An isoleucine at the end of a helix stood at the centre of the binding site on the target, a GNAT family acetyltransferase from Actinomycetaceae. The binder was a nanobody, and both chains are numbered sequentially here.

Target: MAIKIVNEASKVVVDGMNRLLPQLSSSATSMSEEDVARFLEQPSTTLFVYTPDDDPDNILGMLTLVVFEIPTGIRAWVEDVVVAEETRGQGAGRQLVDASVEYAHKIGAKTVDLTSRPTREAANRLYRRTGFEQRETNVYRYNC

Starting nanobody: EVQLVESGGGLVQAGGSLRLSCVASGITLSNRIVAWYRQPPGNERDWVATILKAATTYADSVKGRFTVSRDNAKNTLYLQMNSLEPEDTATYYCWDAKLDIWGQGTLVTVSS

Structure prediction before any mutation:
């Protein structure tokens, strides 16, 4: 199994992302190759993908790490973690999270944050196993 | 071909200063996450500092003594090292995070 950072759009990447996107949101629309290229060109985002060693064109999971600056430093957030249903239970989620945390450490980020609904029991177990601690804080949303 | 080339290393007395350069070709350094690492003799590479646009962050061991900056016109990253100590002796490397590309390194020796 291999975790890779994707730096360029390709048919393989576009197709892989589009197969996984519906699992993140039932209202997700397909991304064009141009959309993916613009997404990947952002300095603030890093796309990690999970592929079999014997089929590196088969993207079975993905994770987006958002890295941004604020006055107090460089911060990192995990977003859009998804693993294909046929691959669940094989450690793909752990490998994606571990790779993203290692990358954040290498760039000197102080912390890596994420949010997860309390009802997502499997995801929450994964985050605890990979070293995340639940914070006591509020998350607020303003609908524009 | 993407290349990072470090320069400016040398021998300096403790308490002295030195400025390292990392010149990039094949990519534009502006808006990229780029870092300095160092490898002391017989040890692993240690993180020194990172720059993203204007934001910088430093390892505790170098805060207040080292400053990273970027000259976009020259496509060059700098590391200004002040108040150097013998434990700063290392080969210094420039690194592009997303491409995972390293320079060849430049040796800094700080004599007591």
């Amino acid at each position: 199994m291999a975790i890779k950072i994707v730096n360029e759009a390709s048919k393989v990447v576009v197709d892989g992302m589009n197969r996984l996107l519906p699992q993140l949101s039932s209202s997700a629309t397909s991304m064009s190759e141009e959309d993916v290229a613009r997404f990947l060109e952002q300095p603030s985002t890093t796309l990690f993908v999970y592929t079999p060693d014997d089929d590196p064109d088969n993207i079975l999971g993905m994770l987006t790490l958002v890295v941004f600056e604020i006055p107090t430093g460089i911060r990192a957030w995990v977003e859009d973690v998804v693993v294909a249903e046929e691959t669940r239970g094989q450690g793909a989620g752990r490998q994606l999270v571990d790779a993203s945390v290692e990358y954040a450490h290498k760039i000197g980020a102080k912390t890596v944050d994420l949010t997860s609904r309390p009802t997502r029991e499997a995801a929450n177990r994964l985050y605890r196993r990979t070293g995340f601690e639940q914070r006591e804080t509020n998350v607020y949303r303003y609908n524009c | 071909e993407v290349q990072l080339v470090e320069s400016g290393g040398g021998l300096v007395q403790a308490g002295g200063s030195l400025r390292l350069s990392c010149v990039a070709s094949g990519i534009t350094l502006s808006n990229r996450i780029v870092a300095w690492y160092r490898q002391p003799p017989g040890n692993e590479r240690d993180w020194v500092a990172t720059i993203l646009k204007a934001a910088t962050t430093y390892a505790d061991s170098v805060k207040g003594r080292f400053t990273v900056s970027r000259d976009n016109a020259k496509n060059t990253l700098y590391l200004q090292m002040n108040s150097l100590e013998p434990e700063d002796t290392a080969t210094y490397y420039c690194w592009d995070a997303k491409l995972d590309i390293w320079g060849q390194g430049t040796l800094v020796t700080v004599s007591s």

Structures and outcomes were computed rather than measured, with each effect judged by comparing predicted interfaces.

That isoleucine, target I107, was surrounded at the start by the binder's I33, T50 and W95. To one side, CDR2 lay against the target strand bearing V67, F68 and E69. To the other, CDR3 reached target Y103, N7 and the backbone from L40 to T45. Each round edited the best design so far, and edits were carried forward only when the prediction improved.

## Round 1: A54G

Bearing A54G, the binder was predicted to bind with about the same strength. In CDR2, A54 had made a backbone hydrogen bond to target E69, whereas glycine only grazed that residue. Neither the methyl group nor that bond seemed to count for much, and the starting design stayed in place.

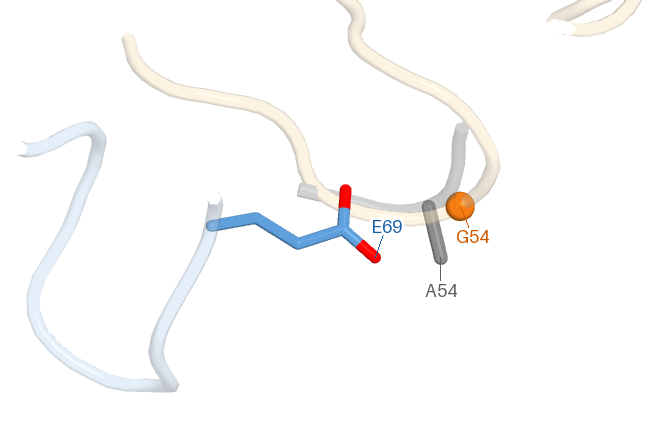
A54G beside target E69, with the old side chain in gray, the new one in orange and the target's residues in blue. Only one of the repeated predictions is pictured each time, with dashes for its possible hydrogen bonds; the text counts only contacts that most of the models share.

## Round 2: W95D and A97V

The W95D/A97V variant showed far poorer predicted binding. Both CDR3 residues had rested on the target helix, W95 against K106 and I107 and A97 against Y103, and the variant could not be placed reliably. Trading a broad aromatic face for a carboxylate probably removed nonpolar contact, while valine may have crowded the helix, but the two effects could not be separated.

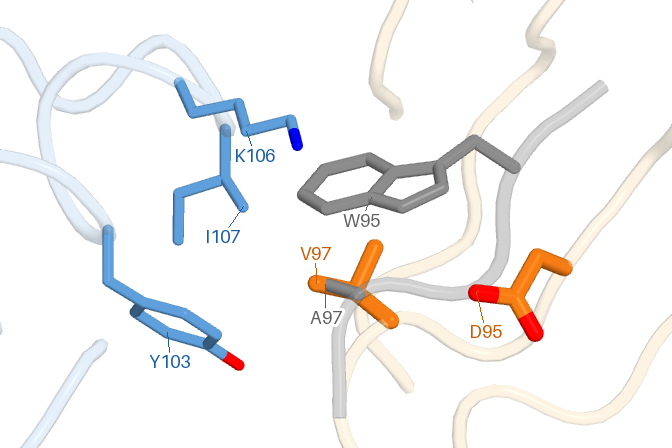
W95D and A97V with target Y103, K106 and I107.

## Round 3: I33R and L52T

For I33R with L52T, the computed verdict was strongly detrimental. I33 in CDR1 had touched target V67 and I107, and L52 in CDR2 had covered target V67, F68 and I74. No dependable arrangement remained. A charged side chain and a short polar one were plausibly a poor match for this hydrophobic patch.

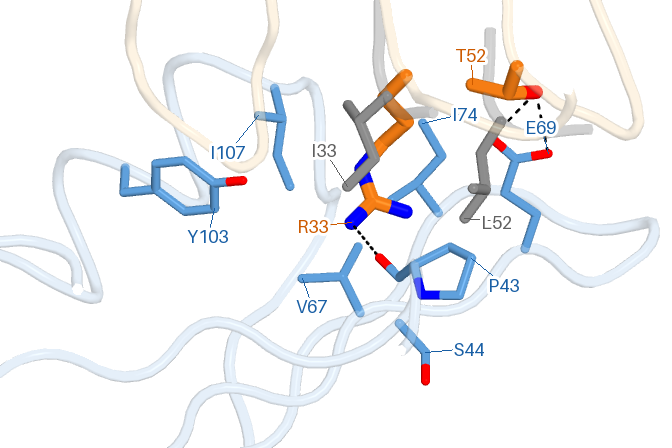
I33R and L52T among target residues including V67, I74 and I107.

## Round 4: A55V and A97I

With A55V and A97I, the binder was expected to bind much less strongly. A55 in CDR2 had lain against target E69 and hydrogen-bonded to it through the backbone, while A97 had met target Y103. The new contacts were uncertain. Both edits put branched side chains where only methyl groups had been, suggesting crowding at one site or both.

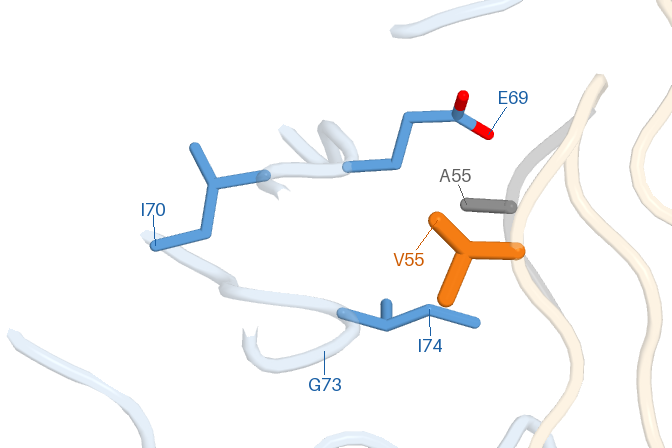
A55V near target E69, I70, G73 and I74.

## Round 5: T50L

The T50L variant showed much poorer binding in the model. T50 in CDR2 had both nestled against target I107 and hydrogen-bonded to its backbone. With leucine, the binder had no well-defined position. This single edit isolated the loss: leucine offered nonpolar surface, but it lacked the hydroxyl and probably needed more room than the site allowed.

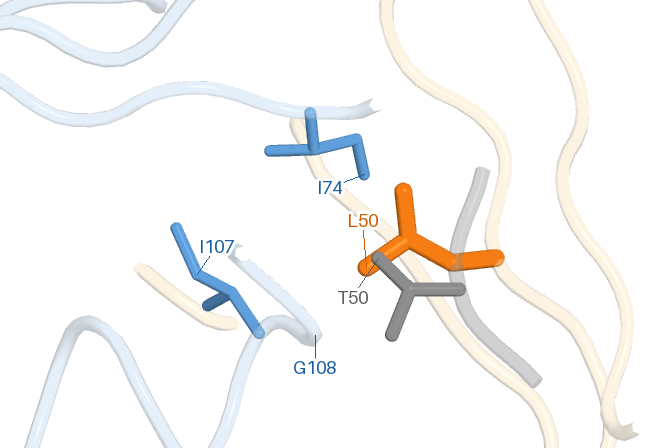
T50L with target I74, I107 and G108.

## Round 6: V34I and A54G

The predicted effect of V34I with A54G was beneficial. Position 34 in CDR1 made no lasting contact with the target before or after. G54 kept the backbone hydrogen bond to target E69 this time, and binder T50 gained contact with target I74.

Since A54G alone had changed little, the difference pointed to V34I, acting either by itself or with the glycine. Its contacts offered no explanation, although it may have adjusted the nanobody's internal packing. Both edits were carried forward.

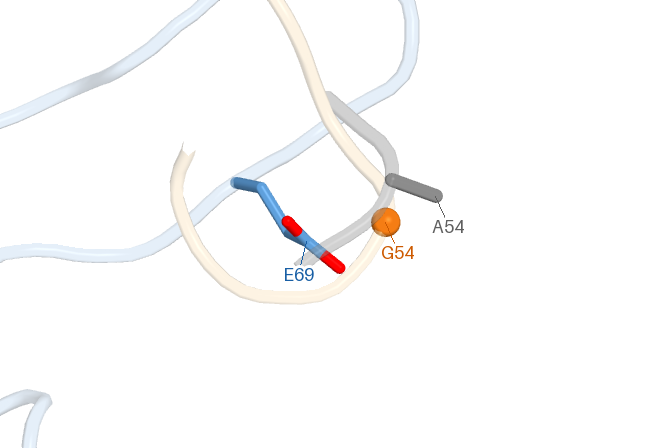
A54G next to target E69.

## Round 7: K98R

Carrying K98R, the binder was predicted to bind less strongly than the best design so far. K98 in CDR3 had donated hydrogen bonds to the target backbone at L40, Q42 and T45. Arginine kept those to L40 and Q42, along with its own backbone bond to target N7. It added a side-chain bond to N7 and contact with target T46, but lost the bond to T45. Lysine's compact ammonium group apparently fitted this cluster of carbonyls better than a flat guanidinium of the same charge.

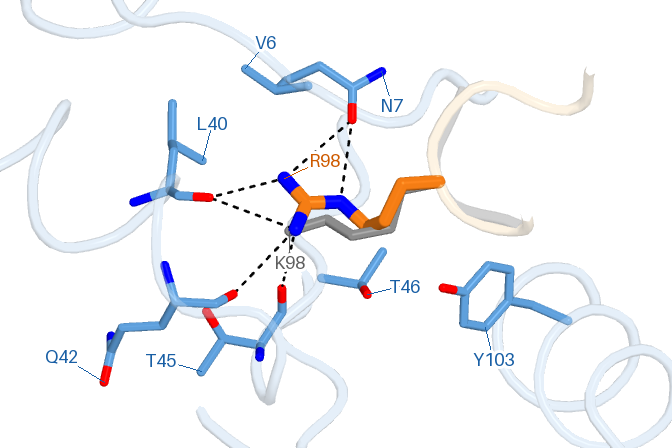
K98R among target residues including N7, L40, Q42, T45 and T46.

## Round 8: I33P and L52F

The I33P/L52F variant showed far poorer computed binding. I33 had met target V67 and I107, and L52 target V67 and F68, but their replacements could not be located with confidence. Proline may have distorted the backbone at the end of CDR1, or the rigid phenyl ring may have fitted badly.

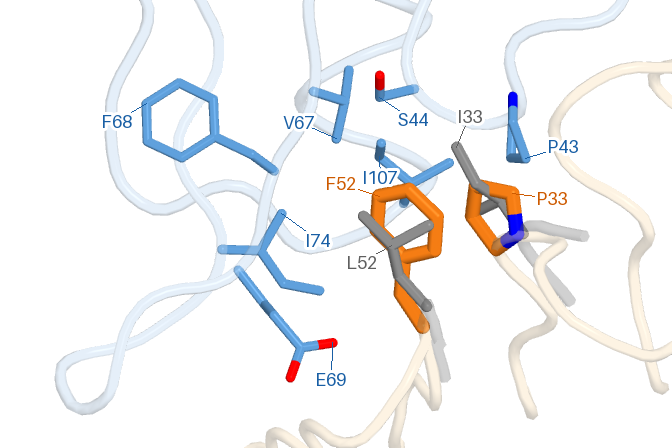
I33P and L52F facing target residues including V67, F68, I74 and I107.

## Round 9: T50I and T57S

The prediction for T50I with T57S was sharply unfavorable. T50 had touched target I74 and I107 and bonded to the I107 backbone, whereas T57, also in CDR2, had only skimmed target G73, I74 and G108. No trustworthy complex emerged. By analogy with T50L, the loss of the hydroxyl at position 50 was the likelier cause, though T57S was not tested alone.

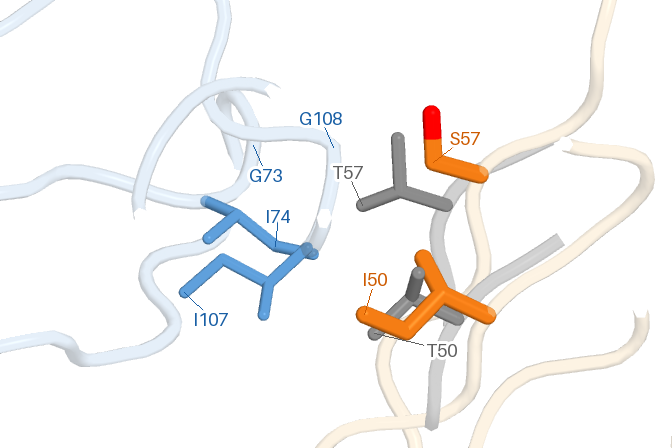
T50I and T57S with target G73, I74, I107 and G108.

## Round 10: L52Y and W95Y

Bearing L52Y and W95Y, the binder was modelled as binding less strongly. Y52 kept contact with target F68 and reached E69 and I74, but gave up V67. Y95 lost tryptophan's hold on target K106 and I107. Elsewhere, binder T50 parted from target I74, and binder K63 approached the like-charged target K110. The smaller ring at position 95 perhaps could not span the helix surface, though either edit could have contributed.

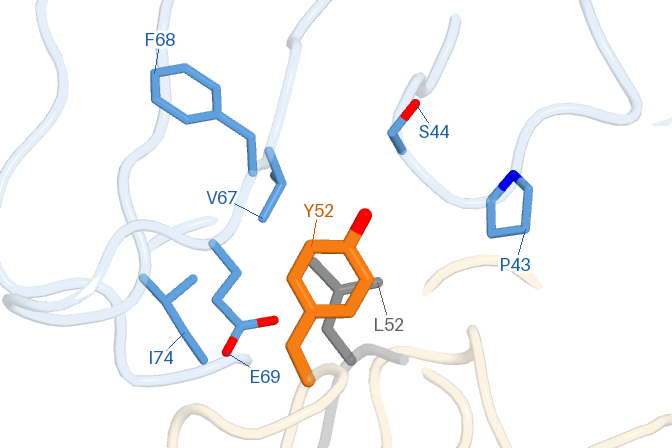
L52Y near target residues including V67, F68, E69 and I74.

## Round 11: N31R and T50D

The N31R/T50D variant showed much weaker predicted binding. N31 in CDR1 had leaned on target P43, and T50 had sat against target I74 and I107. The variant's placement was unreliable. Aspartate's carboxylate could not donate threonine's hydrogen bond to the I107 backbone and was probably costly to bury between isoleucines. The share due to arginine remained unknown.

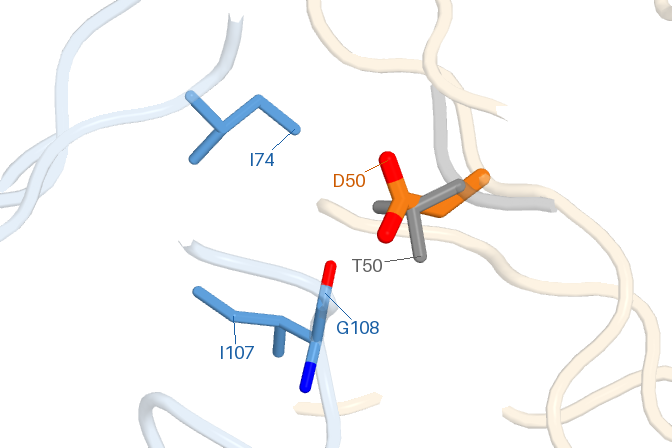
T50D with target I74, I107 and G108, the variant superimposed on the earlier design's pose.

## Round 12: L52W and W95D

For L52W with W95D, the computed verdict was severely detrimental. The contacts of L52 with target V67 and F68, and of W95 with target K106 and I107, gave way to an ill-defined complex. W95D had now appeared in two large losses, consistent with a need for nonpolar surface there, but a bulky W52 may also have interfered.

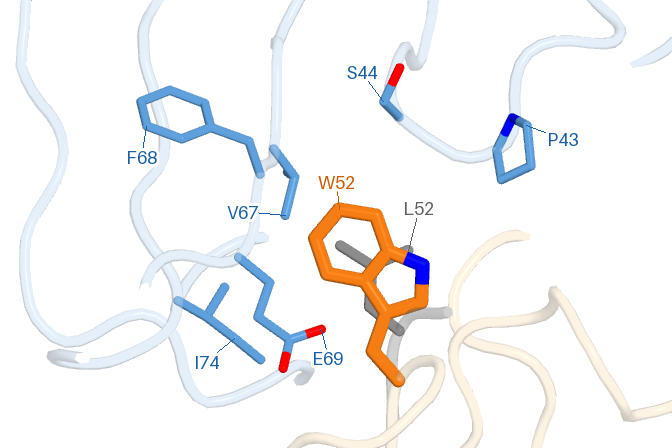
L52W beside target residues including P43, V67, F68 and I74.

## Round 13: T57V

With T57V, the binder was expected to bind with essentially unchanged strength. Where threonine had only brushed the target, the similarly shaped valine settled against its E69 and I74, and binder D100 formed a salt bridge with target K106. These added contacts brought no clear advantage, and the edit was not kept.

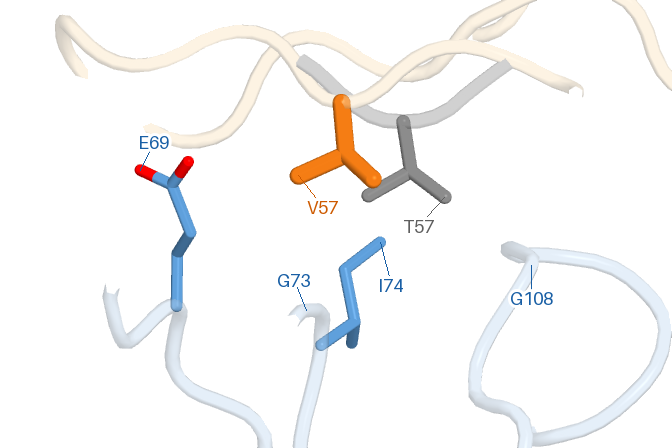
T57V with target E69, G73, I74 and G108.

## Round 14: K53S

The K53S variant showed better predicted binding. K53 in CDR2 had made only glancing contact with target P43 and E69, and serine merely grazed P43. The gains lay elsewhere: binder T56 made a backbone hydrogen bond to target E69, and binder D100 paired with target K106.

Removing a long, little-used side chain may have let CDR2 settle against the strand. The salt bridge alone was a doubtful explanation, since it had also appeared with T57V. K53S joined V34I and A54G in the best design so far.

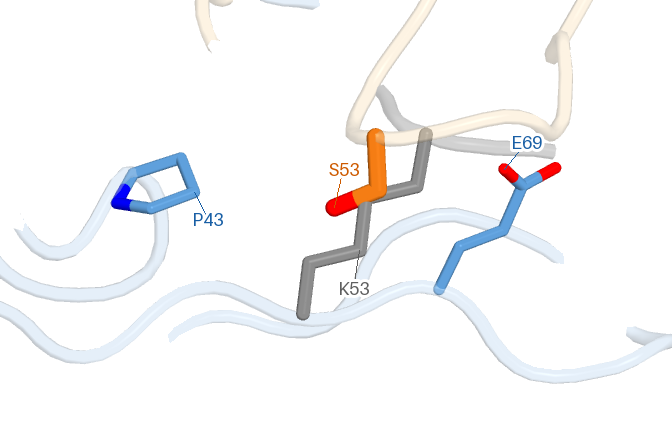
K53S near target P43 and E69.

## Round 15: L52N and L99F

Together, L52N and L99F were predicted to be highly detrimental. L52 had covered target V67, F68 and E69, and L99 in CDR3 had rested on target N7. The variant found no convincing orientation. A polar amide probably suited the hydrophobic strand surface poorly, although the larger ring at position 99 could not be excluded as a cause.

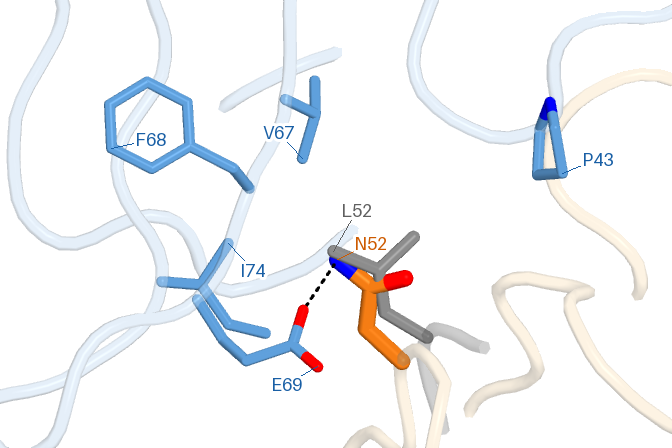
L52N with target P43, V67, F68, E69 and I74.

## Round 16: K98V

Bearing K98V, the binder was predicted to bind far less strongly. In the best design so far, K98 had hydrogen-bonded to target N7 and to the backbone of Q42 and T45 while lying along P43 and T46. With valine, the interface could not be resolved reliably. A short, uncharged side chain could neither reach those carbonyls nor donate to them, which likely explained the loss.

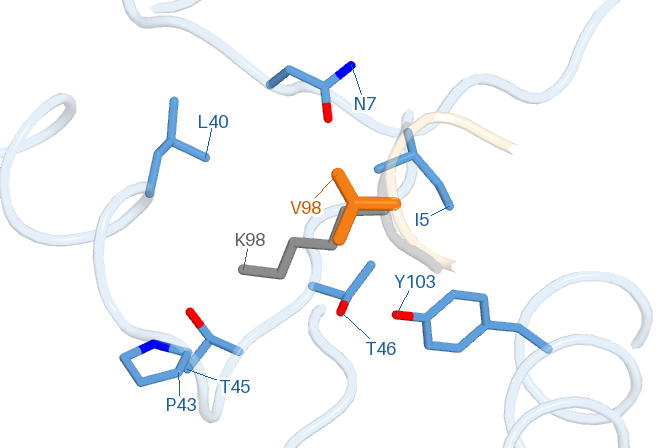
K98V among target residues including N7, L40, P43, T45 and T46.

## Round 17: N31G and T57A

The N31G/T57A variant showed poorer modelled binding. Position 31 made only marginal contact with target P43 before and after. T57 had by now acquired a hydrogen bond to target E69, and alanine lost it while still touching target I74. That lost bond was a plausible cause, but glycine might also have loosened CDR1. Neither edit was kept.

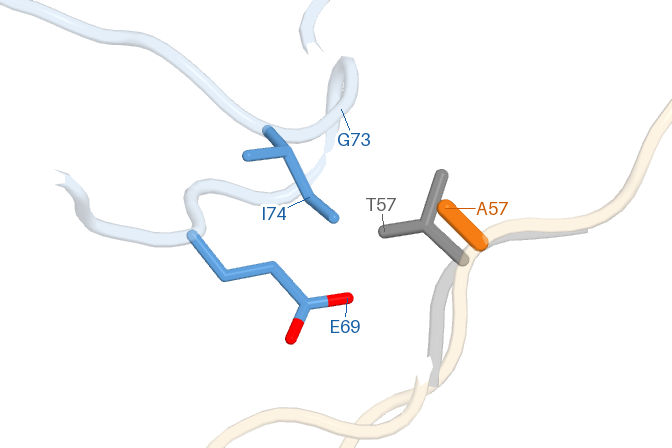
T57A with target E69, G73 and I74.

## What the predictions favored

The best design overall came from round 14 and carried V34I, K53S and A54G. Its predicted binding was far better than that of the starting nanobody, and its interface was modelled with moderate confidence.

Final nanobody: EVQLVESGGGLVQAGGSLRLSCVASGITLSNRIIAWYRQPPGNERDWVATILSGATTYADSVKGRFTVSRDNAKNTLYLQMNSLEPEDTATYYCWDAKLDIWGQGTLVTVSS

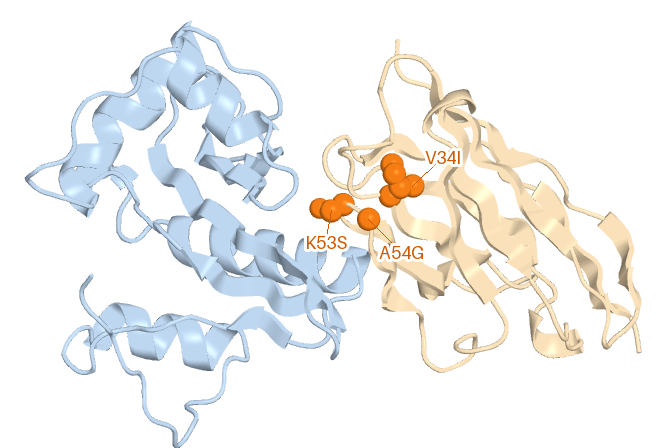
The whole final complex, with the target in pale blue, the binder in pale orange and the side chains that differ from the start as orange spheres.

The clearest preferences were for two hydrogen-bond donors fitted to the target's backbone. At binder position 50, the predictions favored threonine, small enough to sit against target I74 and I107 while bonding to the latter. At position 98, they favored lysine reaching the carbonyls around target Q42 and T45, where even arginine fell short.

Around these, the favored binder surface was nonpolar: aliphatic I33 and L52 over target I107, V67 and F68, a broad W95 on target K106 and I107, and a small A97 against target Y103. These assignments were less certain because they rested on paired edits. Binder Y37, W47 and D100 completed the contact around target K106 and G108, while binder T56 and T57 hydrogen-bonded to target E69. The gains came from the margins, with serine at binder position 53 and isoleucine at 34 alongside glycine at 54.

The predictions argued against replacing binder T50 with a larger nonpolar residue or shortening K98. More tentatively, they disfavored charged or polar side chains over the hydrophobic patch and added bulk at binder A55 and A97.